# Changing a minibinder against a DUF192 protein

The target is a DUF192 domain-containing protein from Mycoplasmopsis arginini, possibly just one domain of it. Its site spans several strands and neighbouring loops, mixing hydrophobic, polar and charged side chains.

Target sequence: MNITIGGKNIPGEYLTNPEDIQRGMMGRTSLDGCMVFKMSRGHHSFWMKNCLIPLDIVFVLNGRVTQIHRDCPPPDVHRMNPPRYTGIGDHVIEFEGGTCPDVKVGDKVGIYP

Starting design, a 78-residue helical minibinder: MSEEEIEEKVDFLVNALKSLNLSKEELIEVLRSIMYNAVKQGQLRLARRLLMRVAKELGVDPGRLIDELAEIIKEVNQ

Computed backbone of the complex, before any changes:
């Protein structure tokens, strides 16, 4: 699968089932391209629990960016409840921190499963 | 960004927020997050337009939203 975002074509993994979505990037030390989460349309919260690298987290609704969280850090081991990163969407796209193309709220995203 | 592009993005965002039937507290939280992101990206006109449209069309107190935007601008410019 691939996406188009910021004038770039980026290969990725497409996650559709709840177990894969809950696991996400947990335990991974790198991400080549992106990870795309198919979500029910609505308000969602993502977190960095058990993530080992920083992530850019992008919310997408109807093929447009609604929210961008850049450089979300791995959780502080002294913090019981890691922060949550929220947005509205029907998809969420994760990139290794600092690698999401320079896009803004309202920009188009093509998602090709 | 042109005035036309701003209005298109605001139309998209307002329609998106309307379609989701968010609680008032969720709407304010999501709107604050979108405005913060827009201001951080140098899109103050987009944030102001979105604020005014949401206050008018979704029934949020504009004074509350103006205070939120003022705090956001202060945070971003530190």
């Amino acid at each position: 699968m691939n996406i188009t975002i910021g004038g770039k074509n980026i290969p990725g993994e497409y996650l559709t089932n709840p177990e894969d979505i809950q696991r996400g990037m947990m335990g991974r030390t790198s991400l080549d391209g992106c990870m795309v989460f198919k979500m029910s349309r609505g308000h969602h919260s993502f977190w960095m629990k058990n993530c080992l690298i920083p992530l850019d987290i992008v919310f997408v609704l109807n093929g447009r960016v609604t929210q961008i969280h850049r450089d979300c850090p791995p959780p502080d081991v002294h913090r019981m409840n890691p922060p949550r990163y929220t947005g509205i969407g029907d998809h969420v796209i994760e990139f290794e921190g600092g690698t999401c193309p320079d896009v803004k709220v309202g920009d188009k995203v093509g998602i090709y499963p | 960004m042109s005035e036309e592009e701003i209005e298109e993005k605001v139309d998209f965002l307002v329609n998106a927020l309307k379609s989701l039937n968010l609680s008032k507290e969720e709407l304010i939280e999501v709107l604050r997050s979108i405005m913060y992101n827009a201001v951080k990206q140098g899109q103050l006109r987009l944030a102001r337009r979105l604020l005014m449209r949401v206050a008018k069309e979704l029934g949020v107190d504009p004074g509350r939203l103006i205070d939120e935007l003022a705090e956001i601008i202060k945070e971003v410019n530190q």

All structures and changes in binding described here are predicted, not measured. Each candidate is made from the best design so far and compared with it.

## L13I

Binder Leu13, in the first helix, packs against target Val105. With isoleucine there, the candidate is inferior by the score, and no reliable pose emerges. Isoleucine is just as hydrophobic but branches closer to the backbone, so shape may matter here.

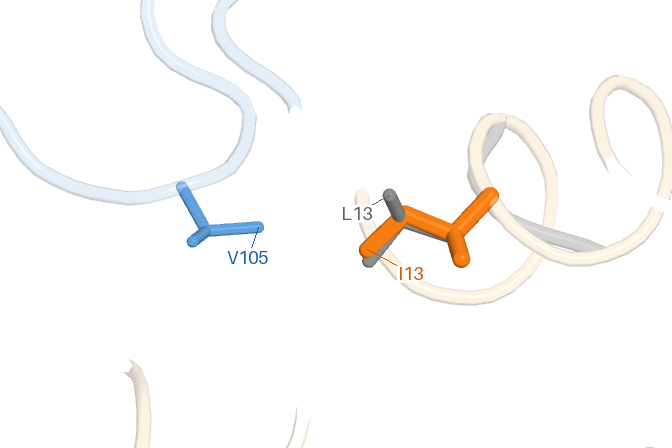
L13I beside target Val105, with the old side chain gray, the new one orange and target residues blue. These views use one predicted model apiece and draw its polar contacts as dashes; only those that persist from model to model count as bonds in the text.

## F12M and S33D

Binder Phe12 rests on target Leu61, Arg64 and Thr66, while Ser33, in the second helix, hydrogen-bonds to target Gln67. The pair proves inferior by the score and cannot be placed with confidence. Losing a flat aromatic ring or bringing a charge into the interface could each be responsible.

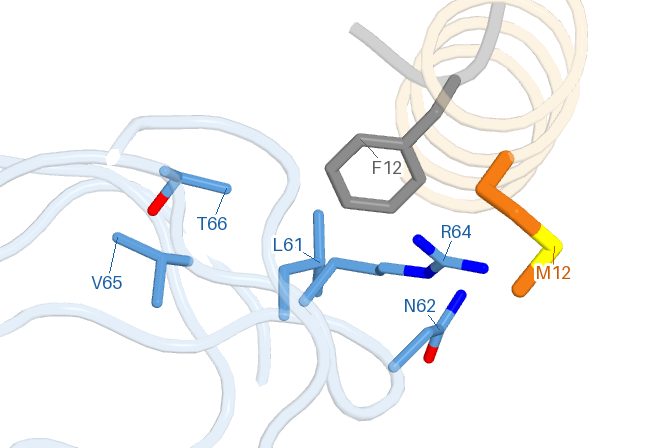
F12M with target Leu61, Arg64 and Thr66.

## F12K and E26G

Lysine now replaces the Phe12 ring, and glycine replaces Glu26, which only grazes target His43. By the score this candidate is far inferior, with no dependable pose. Lysine would put a positive charge near target Arg64, and glycine tends to loosen helices; either may contribute.

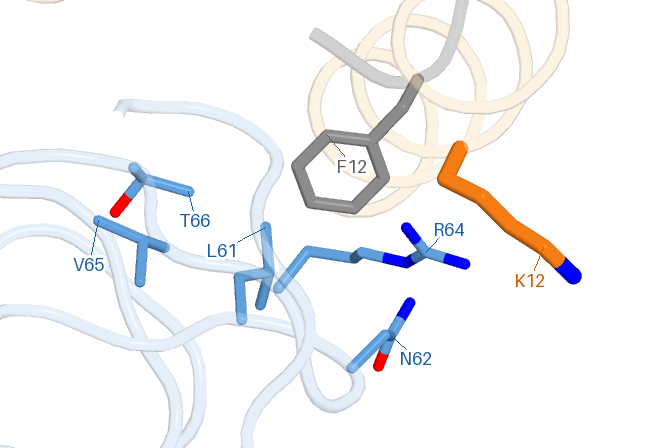
F12K with target Leu61, Arg64 and Thr66.

## S33N

Binder Ser33 hydrogen-bonds to target Gln67 through both its side chain and its backbone. Asparagine is superior by the score, and this becomes the best design so far. The backbone bond remains, while the side chain now bonds to target Thr86. The longer amide probably reaches a partner that serine cannot.

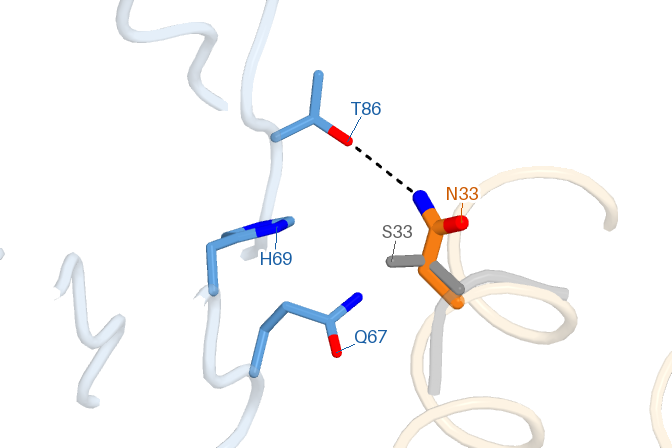
S33N with target Gln67, His69 and Thr86.

## N37Y and Q41K

In the second helix, Asn37 hydrogen-bonds to target Gln67 and the Ile68 backbone, and packs on Ile68 and Val105. Binder Gln41 lies against target Lys104 and bonds to the backbones of Val103 and Val105. Changing both gives a candidate inferior by the score.

Tyr37 keeps the packing but bonds instead to target Arg70 and the Val103 backbone. Lys41 forms a salt bridge with target Asp102, yet sits near the like-charged Arg70. The new interactions apparently fail to repay that repulsion and the lost bonds.

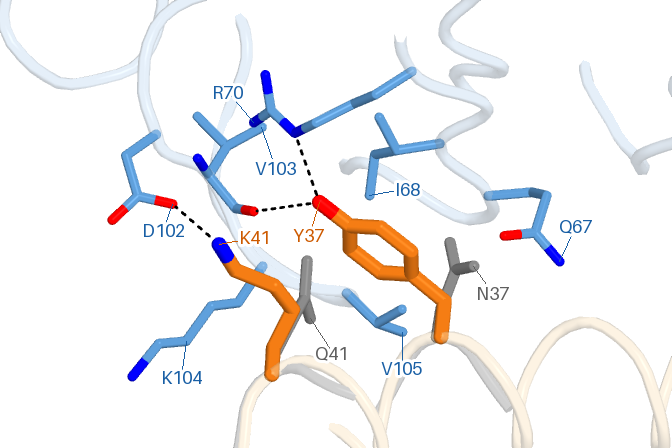
N37Y and Q41K with target Gln67, Ile68, Arg70, Asp102 and Val103 to Val105.

## N37S and L58V

Serine replaces Asn37, which sits among target Gln67, Ile68 and Val105. Valine replaces Leu58, a third-helix residue with no lasting target contact. The result is far superior by the score, and both changes are carried forward.

Ser37 keeps the bond to the target's Ile68 backbone and packs on Gln67. Binder Ile34, Ala38 and Gln41 gain packing on target Gln67, Val105 and Ile68, respectively, although Asn33 and Gln41 give up hydrogen bonds. A smaller residue at 37 may let the helix settle closer, but Val58 could also contribute from within the fold.

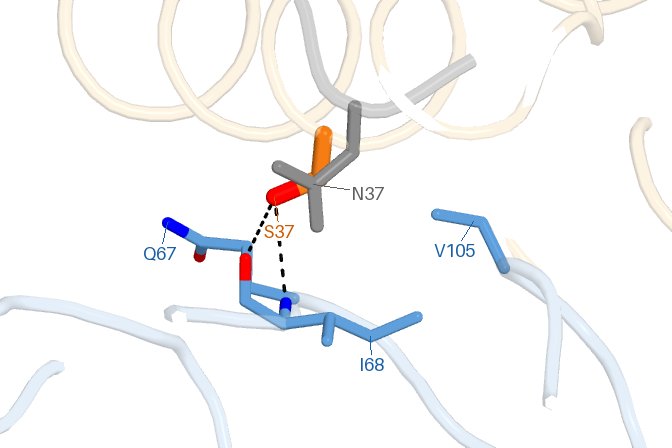
N37S with target Gln67, Ile68 and Val105.

## L17Q, L20I, E26D and L46W

Binder Leu20 packs on target Arg41 and Ile88, and Glu26 now hydrogen-bonds to target His43. Leu17 and Leu46 only brush target Ile88 and Val105, respectively. Together the four changes are far inferior by the score.

The binder shifts, with Ile20 against target Arg41 and Leu61, and Asp26 against Ile88. Gln17 and Trp46 make no stable target contact. Binder Lys9 loses its salt bridge to target Asp107 and approaches the positive Arg64, while Leu13 leaves Val105. This displacement plausibly explains the loss, though its cause is not isolated.

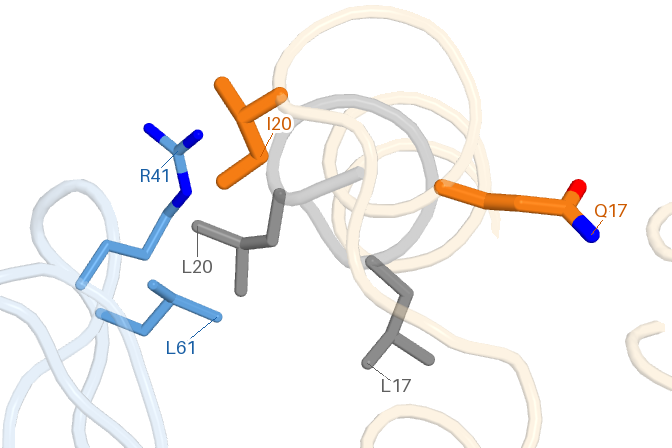
L20I and L17Q with target Arg41 and Leu61, the old binder overlaid on the new pose.

## V30Y and A38I

Both changes enlarge second-helix residues: Val30 packs on target His43 and Ile88, and Ala38 on target Val105. The score rates the candidate far inferior.

Tyr30 adds contact with target Gly87 and a bond to the Ile88 backbone, and Ile38 still meets Val105. However, binder Ile34 and Ser37 stop packing on target Gln67, and Glu26 loses its bond to His43. The extra bulk may prop the helix away from the surface.

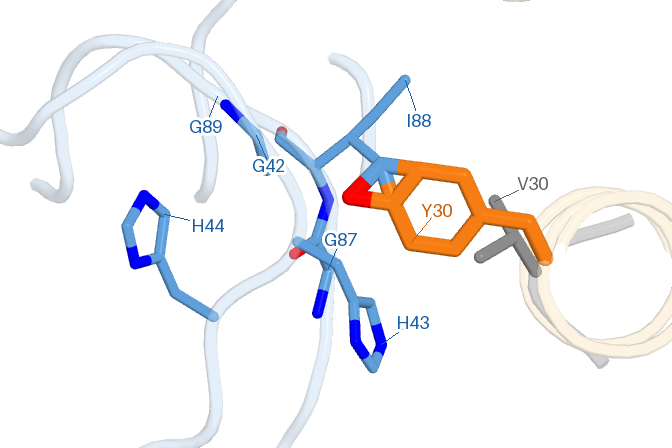
V30Y with target His43, Gly87 and Ile88.

## L20D and Q41E

Acids replace Leu20, which covers target Arg41 and Ile88, and binder Gln41, which now packs on target Ile68 and Lys104 and bonds to Arg70 and Lys104. This candidate is far inferior by the score, and its pose is uncertain. Although both positions have positive neighbours, shielding a carboxylate from water against an isoleucine may cost more than charge pairing returns.

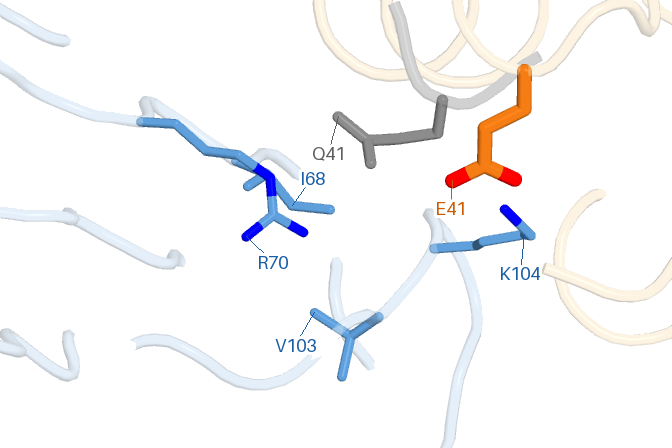
Q41E overlaid on the earlier pose, with target Ile68, Arg70, Val103 and Lys104.

## E8A, L13G, L20E and I34L

Binder Glu8 forms a salt bridge with target Arg64. Leu13 packs on target Val105, Leu20 on Arg41 and Ile88, and Ile34 on Gln67. Replacing all four is far inferior by the score and yields no convincing pose. The first helix gives up a charge pair and two hydrophobic side chains at once, so the damage may be shared.

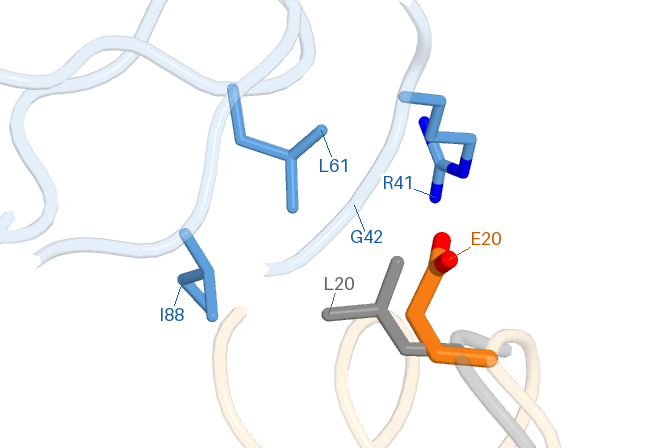
L20E overlaid on the earlier pose, with target Arg41, Leu61 and Ile88.

## N15E, N21G, D67K and I72V

None of these binder residues holds a steady target contact: Asn15 is in the first helix, Asn21 in the following loop, and Asp67 and Ile72 in the fourth helix. The candidate is superior by the score, so all four changes join the best design so far.

The new residues also make no steady contact, though binder Lys9 regains a hydrogen bond to the target's Val105 backbone. An effect through the binder's own fold is possible, but the contacts do not reveal which change helps.

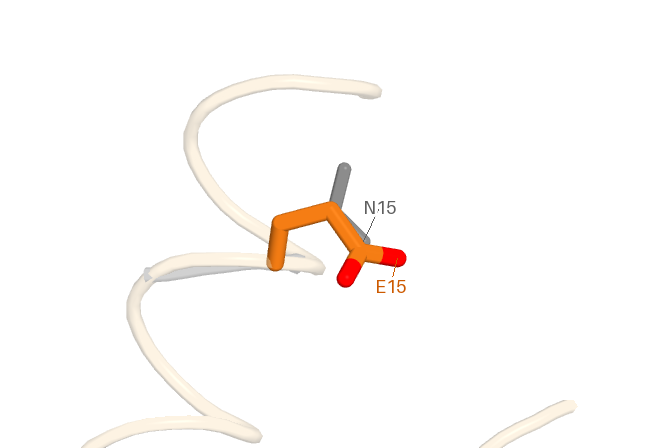
N15E, with no target residue near enough to draw.

## K9I, F12E, L20M and Q43N

Binder Lys9 bonds to the target's Val105 backbone, packs on Gly106 and pairs with Asp107. Loop residue Gln43 bonds to the same backbone and packs on target Lys104 and Val105. Phe12 and Leu20 cover the patches around target Leu61 and Ile88. With all four changed, the design is far inferior by the score and lacks a trustworthy pose. Removing the lysine's charge and making the ring position acidic are both plausible causes.

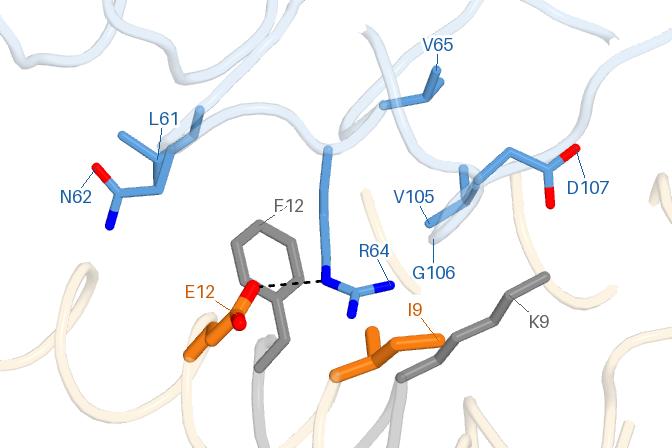
F12E and K9I with target Leu61, Arg64 and Val105 to Asp107.

## E8Y, L20Q, N33T and I34T

Here the binder's Glu8 pairs with target Arg64, Leu20 packs on Arg41 and Ile88, Asn33 bonds to Thr86, and Ile34 leans on Gln67. By the score, the replacements are far inferior, and no pose is well supported. Tyrosine cannot form the salt bridge, and two hydrophobic contacts turn polar, but their separate costs are unknown.

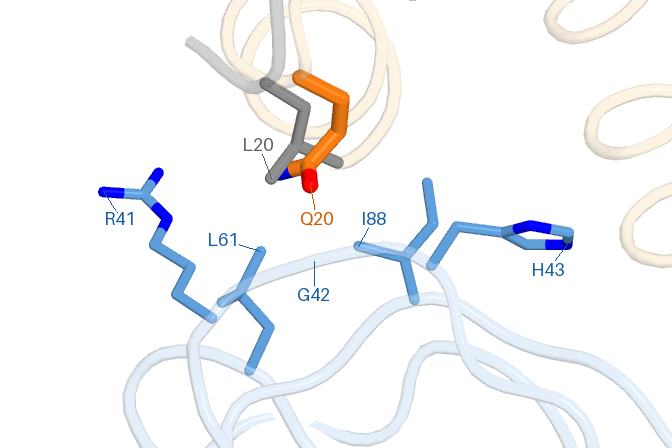
L20Q with target Arg41, His43, Leu61 and Ile88.

## K9L

This change acts alone on Lys9, which engages target Val105, Gly106 and Asp107. Leucine is far inferior by the score. It still packs on Gly106 but forms neither the salt bridge nor the backbone hydrogen bond. Binder Ser37 and Ala38 also lose their contacts with target Ile68 and Val105. The lysine's charged tip therefore seems to help seat the whole binder.

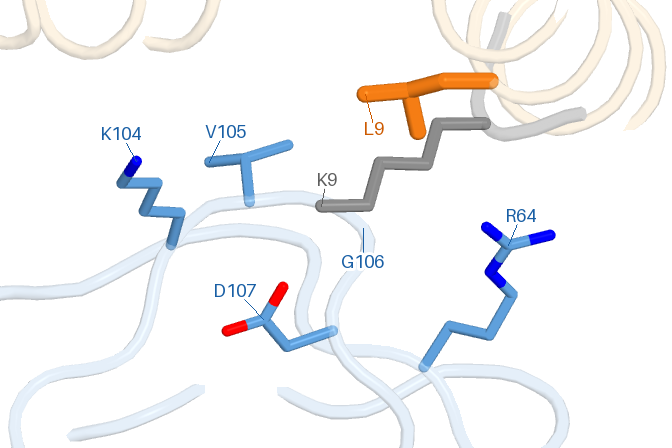
K9L with target Arg64 and Lys104 to Asp107.

## L20V

Valine shortens Leu20, which lies against target Arg41 and Ile88. The candidate is about level by the score, and leucine stays. Val20 keeps Ile88 and trades Arg41 for target Gly42. Among other adjustments, binder Ser19 loses its bond to target Arg41, while Leu22 gains packing on His43. Hydrophobic cover of Ile88 may matter more than the Arg41 contacts.

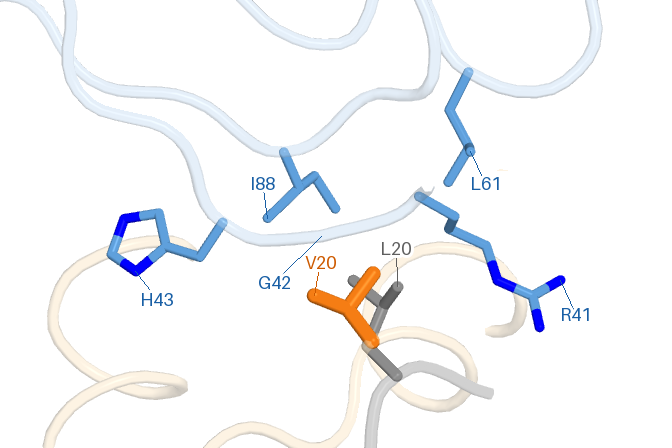
L20V with target Arg41, Gly42, His43 and Ile88.

## K9Q, L13E, L20Q and N33Q

Binder Lys9 and Leu13 hold the target loop around Val105, Leu20 covers Ile88, and Asn33 bonds to Thr86. The four changes leave the candidate far inferior by the score, without a credible pose. Neutral glutamine cannot replace the lysine's salt bridge, and polar replacements for both leucines probably compound that loss.

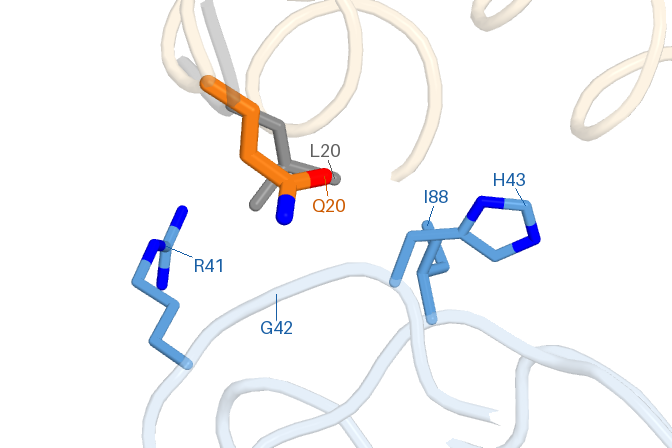
L20Q overlaid on the earlier pose, with target Arg41, Gly42, His43 and Ile88.

## K9E, S19R, E29L and N33A

Binder Lys9 pairs with target Asp107, Ser19 bonds to Arg41, Glu29 skims His43, and Asn33 bonds to Thr86. The score marks this combination far inferior, and its placement is unresolved. Glu9 would face an acid and Arg19 another arginine, while Ala33 has no side-chain hydrogen bond to offer. Any of these could hurt.

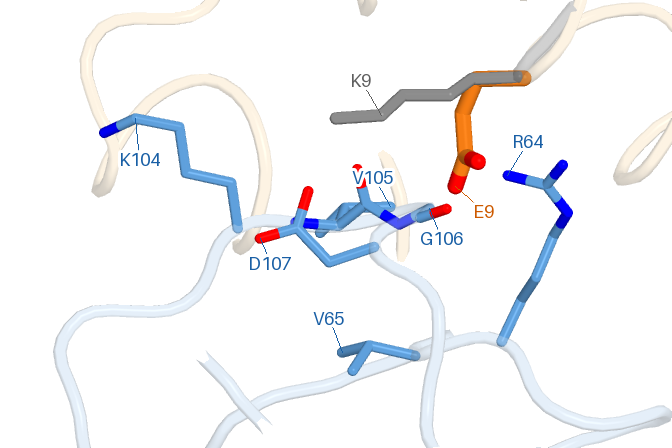
K9E overlaid on the earlier pose, with target Arg64 and Lys104 to Asp107.

## S37R and A38L

Binder Ser37 packs on target Gln67 and bonds to the Ile68 backbone, and Ala38 touches target Val105. Enlarging both is far inferior by the score.

Arg37 keeps serine's contacts and adds others with target Gln67, Ile68 and Val105, and Leu38 still meets Val105. Binder Gln41, however, swaps its contacts with target Ile68 and Arg70 for bonds to the Val103 and Val105 backbones, much as before position 37 became serine. Crowding may undo the closer fit despite the added contacts.

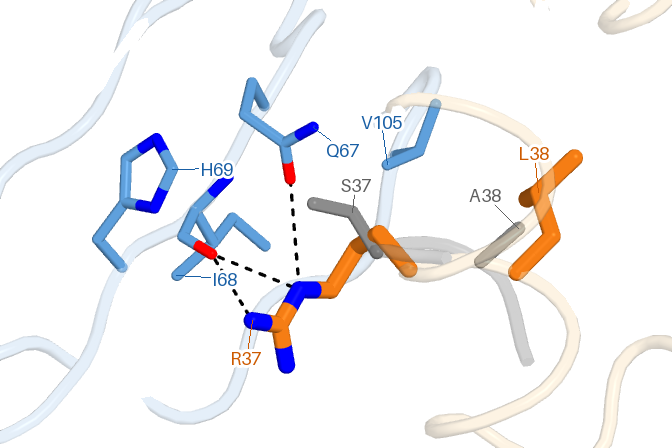
S37R and A38L with target Gln67, Ile68, His69 and Val105.

## Q43F

Binder Gln43 packs on target Lys104 and Val105 and bonds to the Val105 backbone. Phenylalanine comes out far inferior by the score. It touches only Lys104, and binder Lys9 and Ala38 lose their hold on Val105 too. The ring cannot replace the amide's hydrogen bond and probably disturbs the neighbouring contacts.

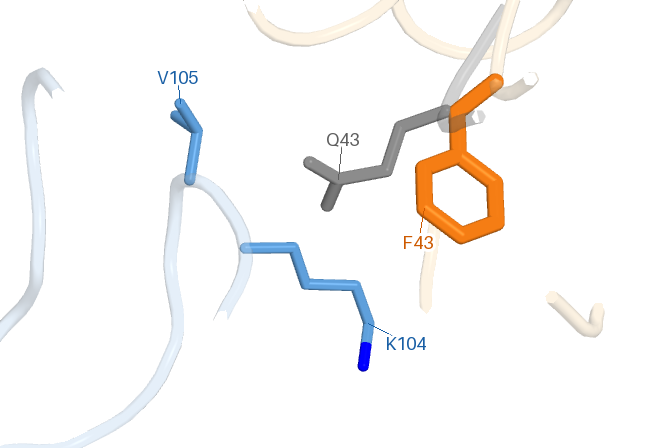
Q43F with target Lys104 and Val105.

## The overall best design

The best design carries N15E, N21G, S33N, N37S, L58V, D67K and I72V. It is far superior to the start by the score, and its interface is predicted with confidence.

Final sequence: MSEEEIEEKVDFLVEALKSLGLSKEELIEVLRNIMYSAVKQGQLRLARRLLMRVAKEVGVDPGRLIKELAEVIKEVNQ

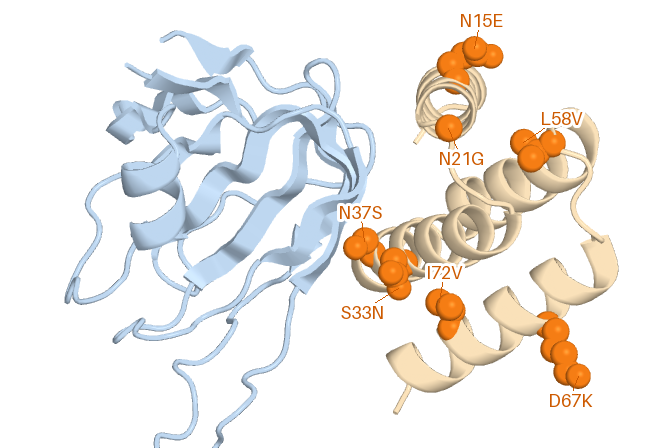
The final complex, with the target pale blue, the binder pale orange and side chains that differ from the start as orange spheres.

## What this target wants from a binder

Around the target's Val105 loop, the predictions favor a positive, hydrogen-bonding lysine at binder position 9, leucine at 13 and glutamine at 43. Single changes support all three. They also favor asparagine over serine at 33, within reach of target Thr86. At 20, leucine and valine cover target Ile88 about equally well.

Other preferences rest on combined changes and are less certain. The predictions favor an aromatic ring at 12 over target Leu61, Arg64 and Thr66, with an acid at 8 beside Arg64. Along the second helix they favor compact Val30, Ser37 and Ala38, with Ile34 against target Gln67 and a neutral amide at 41.

The modelled results argue against bulk along that helix, polar or charged replacements at the hydrophobic contacts, and like charges facing each other. Above all, they favor keeping the hydrogen bonds to the target's Val105 backbone and the salt bridge to its Asp107.